Side-chain substitutions in a minibinder for Methanospirillum TATA-box-binding protein

The binder covered a broad surface of β-strands and bordering loops on the TATA-box-binding protein of Methanospirillum. It was a 79-residue helical design that met the target with its first and second helices. Every structure and effect described here came from computation rather than measurement.

Target sequence, possibly a single domain: MIITNIVASGDLHQSVDLDTLRSLGSIYIYNTEKYHGGYILLSSCKATVYRSGKYIFTGLKNPDILIETWKEFISLLTSYVNTSLAESPIIRNIVILENYGEKINLTHMCNSASMENVEYEPEQFPGLIYRMKHGTALIFSSGKIVIAGVKSIDEAKDSYANLKSILDTM

Starting binder: DDDKEFKLMIFQDQMISILAAVKAAAKEDNDDDDDDDDKIKKSIKKVAKKLFKDYAKDFGITIDDFEDIVEDGVDRLFN

Co-folded model of the target and the binder:
Amino acid sequence: MIITNIVASGDLHQSVDLDTLRSLGSIYIYNTEKYHGGYILLSSCKATVYRSGKYIFTGLKNPDILIETWKEFISLLTSYVNTSLAESPIIRNIVILENYGEKINLTHMCNSASMENVEYEPEQFPGLIYRMKHGTALIFSSGKIVIAGVKSIDEAKDSYANLKSILDTM
Amino acid sequence: DDDKEFKLMIFQDQMISILAAVKAAAKEDNDDDDDDDDKIKKSIKKVAKKLFKDYAKDFGITIDDFEDIVEDGVDRLFN
């Protein structure tokens, strides 16, 4: 299991003057011609802050450091924004890359799986789309599997274990 | 407004994160031929429009804006 990205978001519950954050220096990027938010380079991910006080973390690869990353973010902002009402972030999406370890016959899988949960149109997209209780899998004939739309590692593990059980019986 | 911009950024980040993983998975099925990048890019645009259309609707994104967002996001993913 490889975690390729975690998206999390939260709210400072304060308006933010994005121009004053330029005092953060080289870790801060705010290009009003291209973007509406200000970007802050953190140790383990990127943060985007909006004038409303809402913020997003992207590019995080380890959920275990989410709160530590949030504390770093708050410590940088506390000289510019009242952070006393800030909410810690909520994971919105985790993207997982798995490897089944052998080739998968996607046509056979499509014929064996429930018609309601499987889409495979190789002329449009080479992967098979499988919608699960938690998240969606995009399955490739090489054995590579992308799992997305899960909100925890436990959900990702449960979804892959179920999918692997199905693949093992084919 | 700020709420619309925030929702749009969440949508774009989620979409691009998924499509980056899809690109990596799809490229490992092929040899080193550069023609595969153009074919994979077109396929990724098609799957993005299929996968995220209803999700974009939940964010109040118009069909025209959604298609522009997909085109721009996939173009950036492939440089």

Each candidate carried substitutions in the binder and was compared with the parent sequence, the best design up to that point.

The predicted effect of R76K on binding was neutral, and the parent sequence was kept. Neither arginine nor lysine at this third-helix position made steady contact with the target.

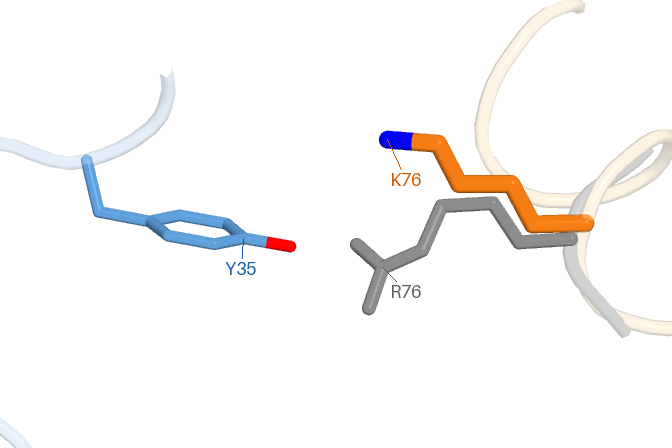
R76K near target Tyr35, with the old side chain in gray, the new one in orange and target residues in blue. The close-ups each come from a single predicted structure, whose polar contacts are dashed; only those that persist from model to model count as bonds in the text.

After A25K and E28L, modelled binding was far weaker, and the pair was dropped. In the first helix, Ala25 had rested against target Phe140 and Glu28 had formed a salt bridge with target Lys144. The candidate could not be placed reliably on the target. A long, positive side chain may have been a poor fit beside that ring and lysine.

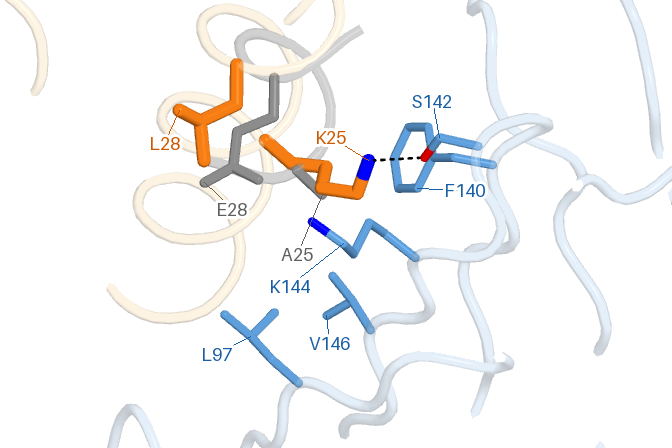
A25K and E28L with target Phe140, Lys144 and nearby residues.

With A26M, predicted engagement of the target intensified, and this candidate became the parent sequence. Alanine had touched only target Phe140, whereas methionine also reached target Pro126. Its flexible, nonpolar chain probably covered this loop edge better, although a few contacts elsewhere were lost.

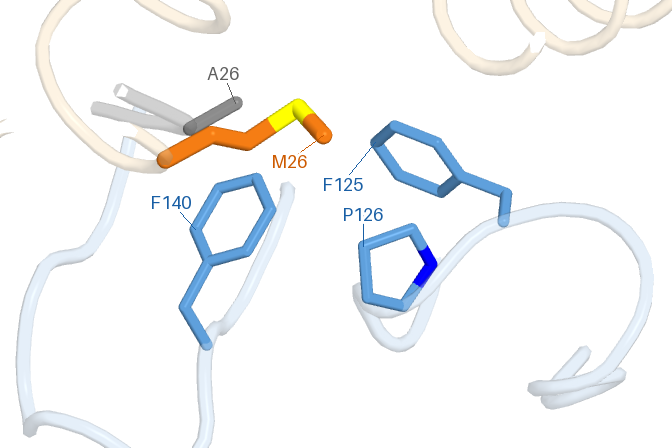
A26M with target Phe125, Pro126 and Phe140.

The computed effect of D29E was a reduction in binding, so aspartate stayed. Both acids, late in the first helix, hydrogen-bonded to target Ser142, and glutamate also lay against it. The contacts did not explain the loss.

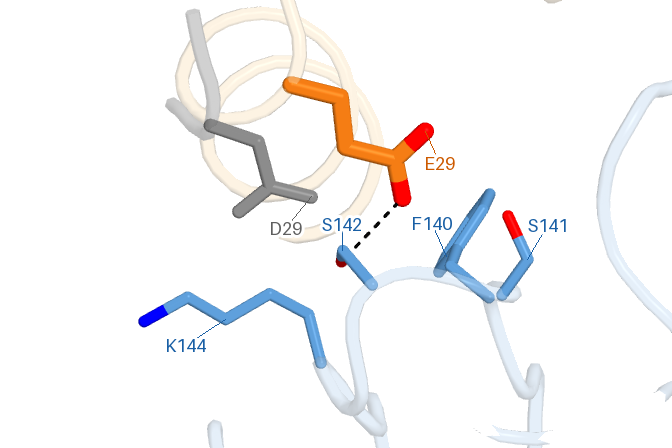
D29E with target Phe140, Ser141, Ser142 and Lys144.

Binding after A25V and K46N was predicted to be stronger, and both were carried forward. Valine met target Phe140 and Lys144 as alanine had, with more nonpolar bulk. In the second helix, asparagine kept the lysine's contact with target Gln124 and added a hydrogen bond to its backbone. Binder Asp29 also gained a salt bridge to target Lys144, while Asp2 lost one to target Arg51. Either substitution could have supplied the benefit.

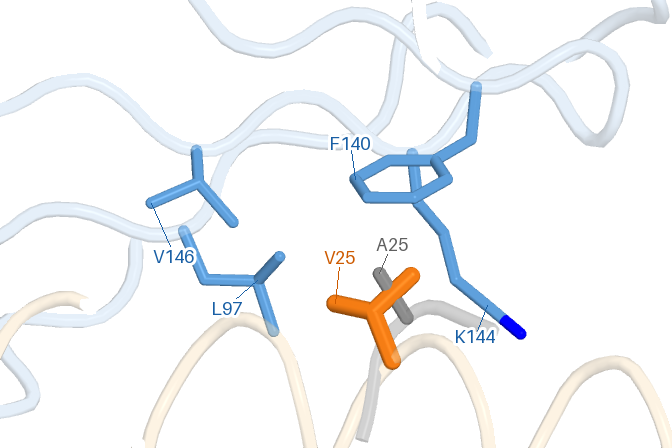
A25V with target Leu97, Phe140, Lys144 and Val146.

Modelled engagement by the E5S and L51V candidate persisted unchanged, and it was not adopted. Serine still touched target His36 but lacked the glutamate's hydrogen bond. In the second helix, valine kept target Ile129 and lost Leu138, which binder Val47 picked up, perhaps in compensation.

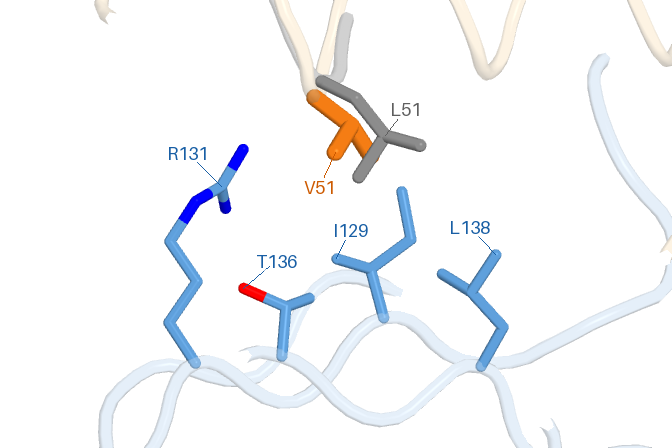
L51V with target Ile129, Arg131, Thr136 and Leu138.

Judged against the parent sequence, Q14L and V47L had a neutral predicted effect and were set aside. Leu14 kept the glutamine's contact with target Asn93 but lost Val7. Leu47 added target Leu138 to the valine's partners, Phe125 and Ile129, while binder Lys50 lost hydrogen bonds and Leu51 left Ile129. Gains and losses may have cancelled.

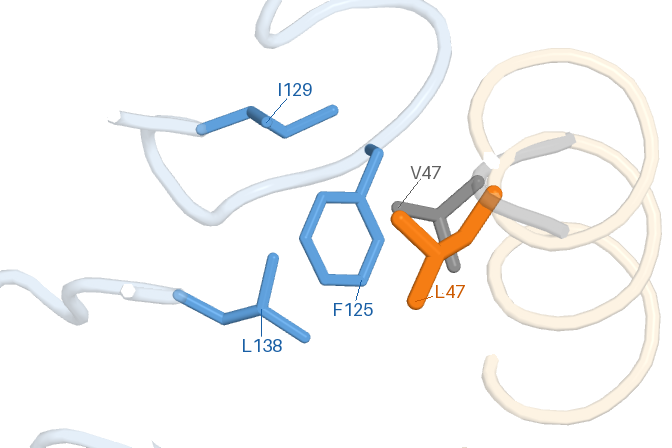
V47L with target Phe125, Ile129 and Leu138.

After I10V and A21F, computed binding was much weaker, and neither was kept. Valine retained target Ile56 but fell short of Arg92, which isoleucine had reached. Ala21, midway along the first helix, had sat against target Val146, whereas phenylalanine met Thr4 instead. The ring may have been too large for the space between helix and sheet.

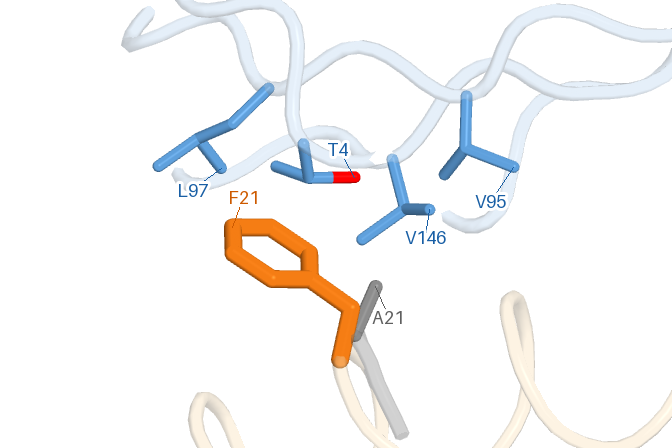
A21F with target Thr4, Val95, Leu97 and Val146.

Predicted engagement waned with D29L and N46D, and the parent sequence stood. Leucine lay against target Phe140 and Ser142 but could not reproduce the aspartate's hydrogen bond to Ser142 or salt bridge to Lys144. Asp46, lacking asparagine's amide donor, lost the backbone hydrogen bond to target Gln124 and only grazed that residue. Either polar loss could have mattered.

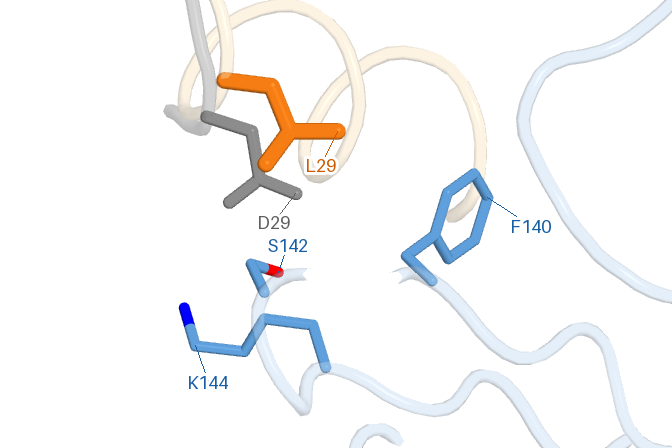
D29L with target Phe140, Ser142 and Lys144.

The modelled effect of A21V and V25A was a reduction in binding, and both were discarded. Val21 kept target Val146 and added Thr4. Ala25 kept target Phe140 but lost Lys144, as did the salt bridge from binder Asp29. Crowding at position 21, poorer filling at 25, or both may have been responsible.

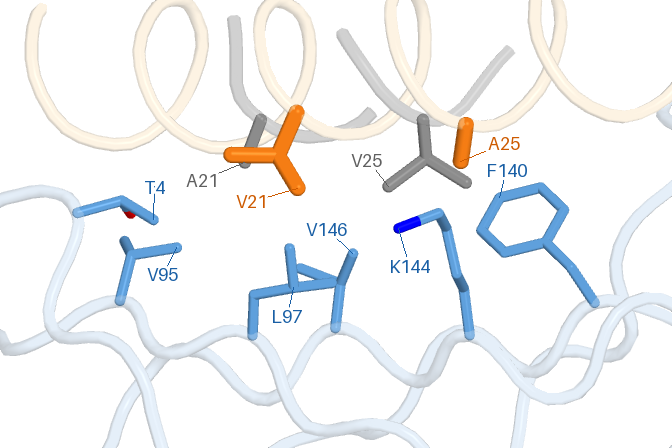
A21V and V25A with target Thr4, Phe140, Lys144, Val146 and their neighbors.

Binding after E5A and E28L was expected to be about the same, so the parent sequence remained. Alanine gave up the glutamate's hold on target His36, and leucine lay along target Lys144 without a salt bridge. Both glutamates appeared dispensable here, which suggested that A25K had been the main trouble in the earlier pairing with E28L.

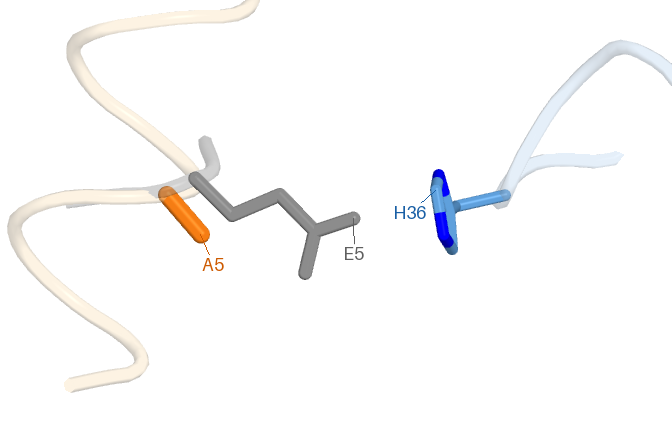
E5A with target His36.

Computed engagement by the V22T and R76K candidate held steady, and it was not taken forward. Threonine, similar in shape to valine, kept target Phe125 and also touched Leu138. Arg76 had only brushed target Tyr35, and lysine made no lasting contact.

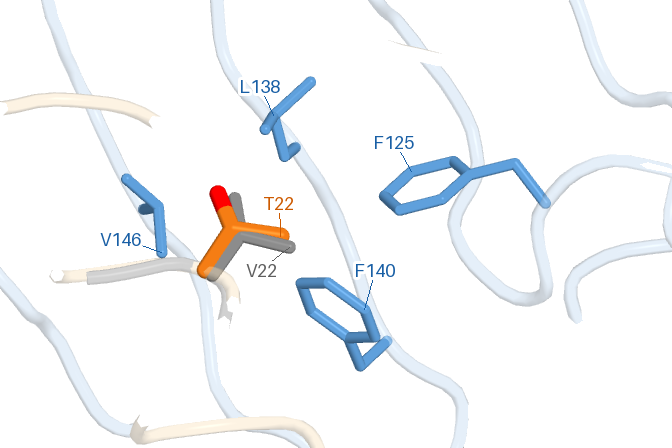
V22T with target Phe125, Leu138, Phe140 and Val146.

The predicted effect of F6Y and Q14Y was an improvement, and this candidate became the parent sequence. Tyr6 kept the phenylalanine's seat among target Tyr50, Lys54, Tyr55 and Ile56, and its hydroxyl turned a simple contact with Ser9 into a hydrogen bond. Tyr14 kept target Asn93 and exchanged Val7 for Gly149, where the absence of a side chain could accommodate a flat ring. Binder Asp2 regained its salt bridge to target Arg51. The share of each tyrosine was unresolved.

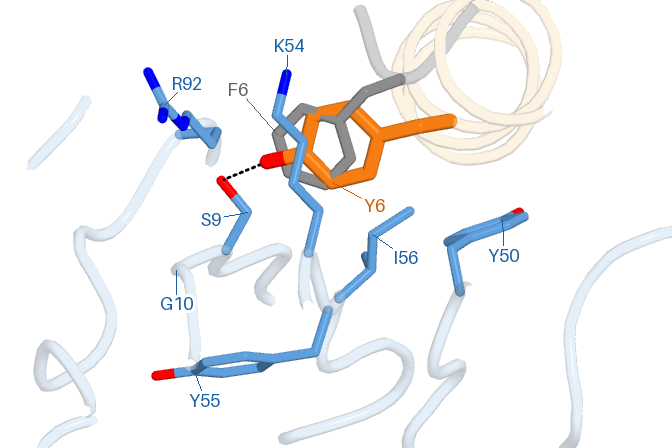
F6Y with target Ser9, Tyr50, Lys54, Tyr55, Ile56 and nearby residues.

After D2E, modelled binding was essentially the same, and aspartate was retained. At the start of the first helix, glutamate preserved the salt bridge to target Arg51, reached His36 and added hydrogen bonds to the Arg51–Ser52 loop. These extra contacts brought no evident benefit.

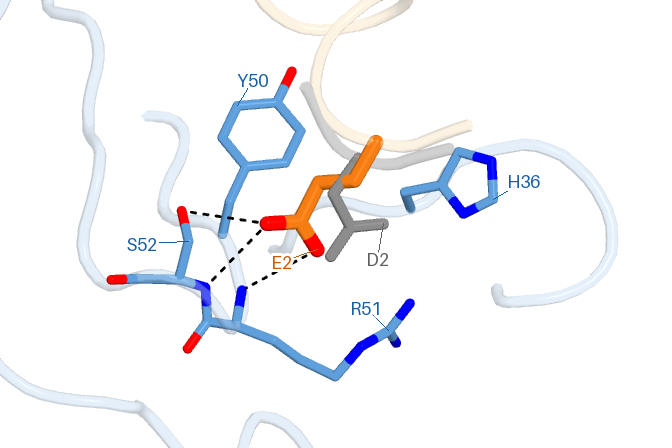
D2E with target His36, Tyr50, Arg51 and Ser52.

With D2N and Y6H, predicted engagement waned, and the pair was rejected. Uncharged asparagine lost the salt bridge to target Arg51 and made only glancing contact. Histidine stayed against target Tyr50, Lys54 and Ile56 but lost Tyr55 and the hydrogen bond to Ser9. The smaller ring was a plausible cause, since an earlier parent sequence had improved despite losing that salt bridge.

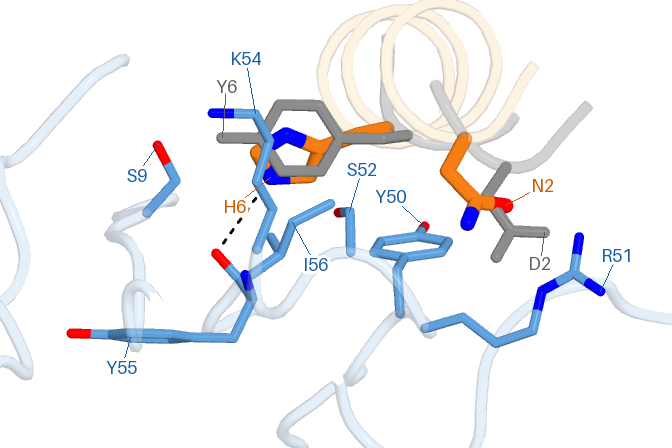
Y6H and D2N with target Ser9, Tyr50, Arg51, Lys54, Ile56 and their neighbors.

The computed effect of M9H on binding was neutral, and methionine stayed. Both side chains lay against target Thr48 and Ile56. Histidine traded contact with target Tyr39 for a hydrogen bond to Tyr50, apparently an even exchange.

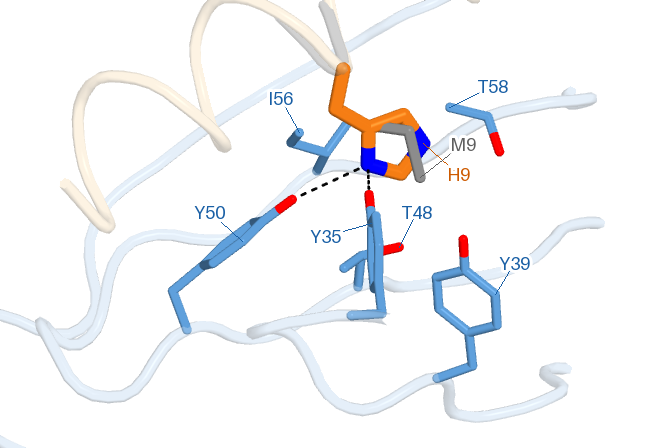
M9H with target Tyr39, Thr48, Tyr50, Ile56 and nearby residues.

Binding after A21W and V47A was predicted to be far weaker, and both were dropped. Tryptophan met target Thr4 and Leu97 in place of Val146. Ala47 kept target Phe125 but lost Ile129, and binder Asn46 lost its hydrogen bond to target Gln124. As with phenylalanine, bulk at position 21 was the likely problem, though the shorter residue at 47 may have contributed.

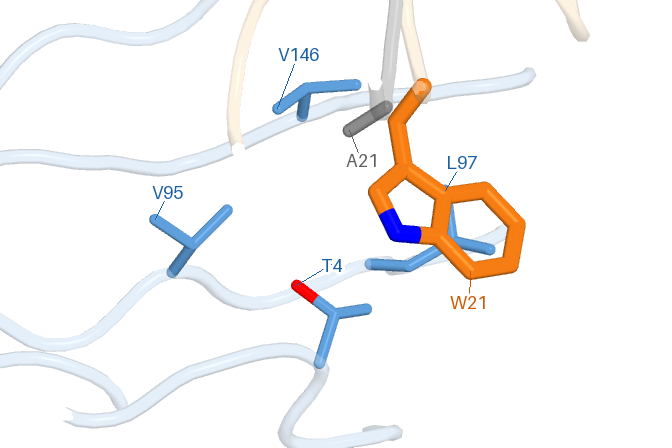
A21W with target Thr4, Val95, Leu97 and Val146.

Modelled engagement by the E5Y and K50S candidate declined, leaving the parent sequence in place. Tyr5 still hydrogen-bonded to target His36 but lost the glutamate's contacts with Gly37 and Tyr50. In the second helix, Lys50 had formed a salt bridge with target Glu121, hydrogen-bonded to Gln124 and lain along Ile129. Serine lost these, kept a backbone hydrogen bond with target Arg131 and gained a bond to Glu119. Because position 5 had tolerated other changes, losing the lysine was the likelier cause.

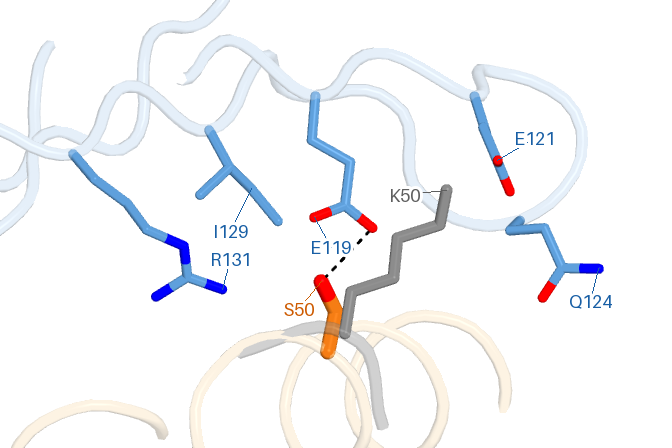
K50S with target Glu119, Glu121, Gln124, Ile129 and Arg131.

The best design combined F6Y, Q14Y, A25V, A26M and K46N. Its interface was modelled with confidence, and its predicted binding was far better than that of the starting binder.

Final binder: DDDKEYKLMIFQDYMISILAAVKAVMKEDNDDDDDDDDKIKKSIKNVAKKLFKDYAKDFGITIDDFEDIVEDGVDRLFN

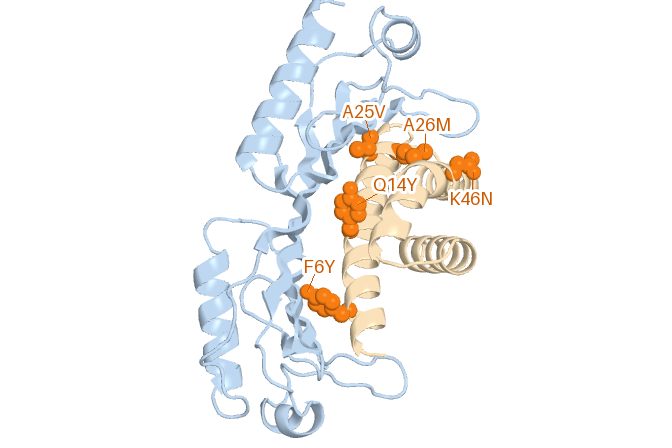
The whole final complex, with the target in pale blue, the binder in pale orange and side chains that differ from the start as orange spheres.

Overall, the predictions favored a first helix lying close along the target's sheet. They favored tyrosine at binder position 6, between target Ser9, Tyr50 and Ile56, and at 14, over Asn93 and Gly149, although these were introduced only together. Alanine suited position 21 against target Val146, and compact, nonpolar valine suited 25 beside Phe140. Methionine at 26, reaching target Pro126, was the only substitution to improve the prediction on its own. Aspartate was preferred at 29, facing target Ser142 and Lys144.

In the second helix, the predictions favored asparagine at 46 for the backbone of target Gln124, lysine at 50 for Glu121, and medium-sized aliphatic residues at 47 and 51 over the patch formed by Phe125, Ile129 and Leu138, all on evidence from paired substitutions. Binder positions 2, 5, 9, 22, 28 and 76 accepted some change without predicted gain. The features to avoid appeared to be larger residues at 21, especially aromatic ones, lysine at 25, histidine at 6, and replacement of Asp29 or Lys50.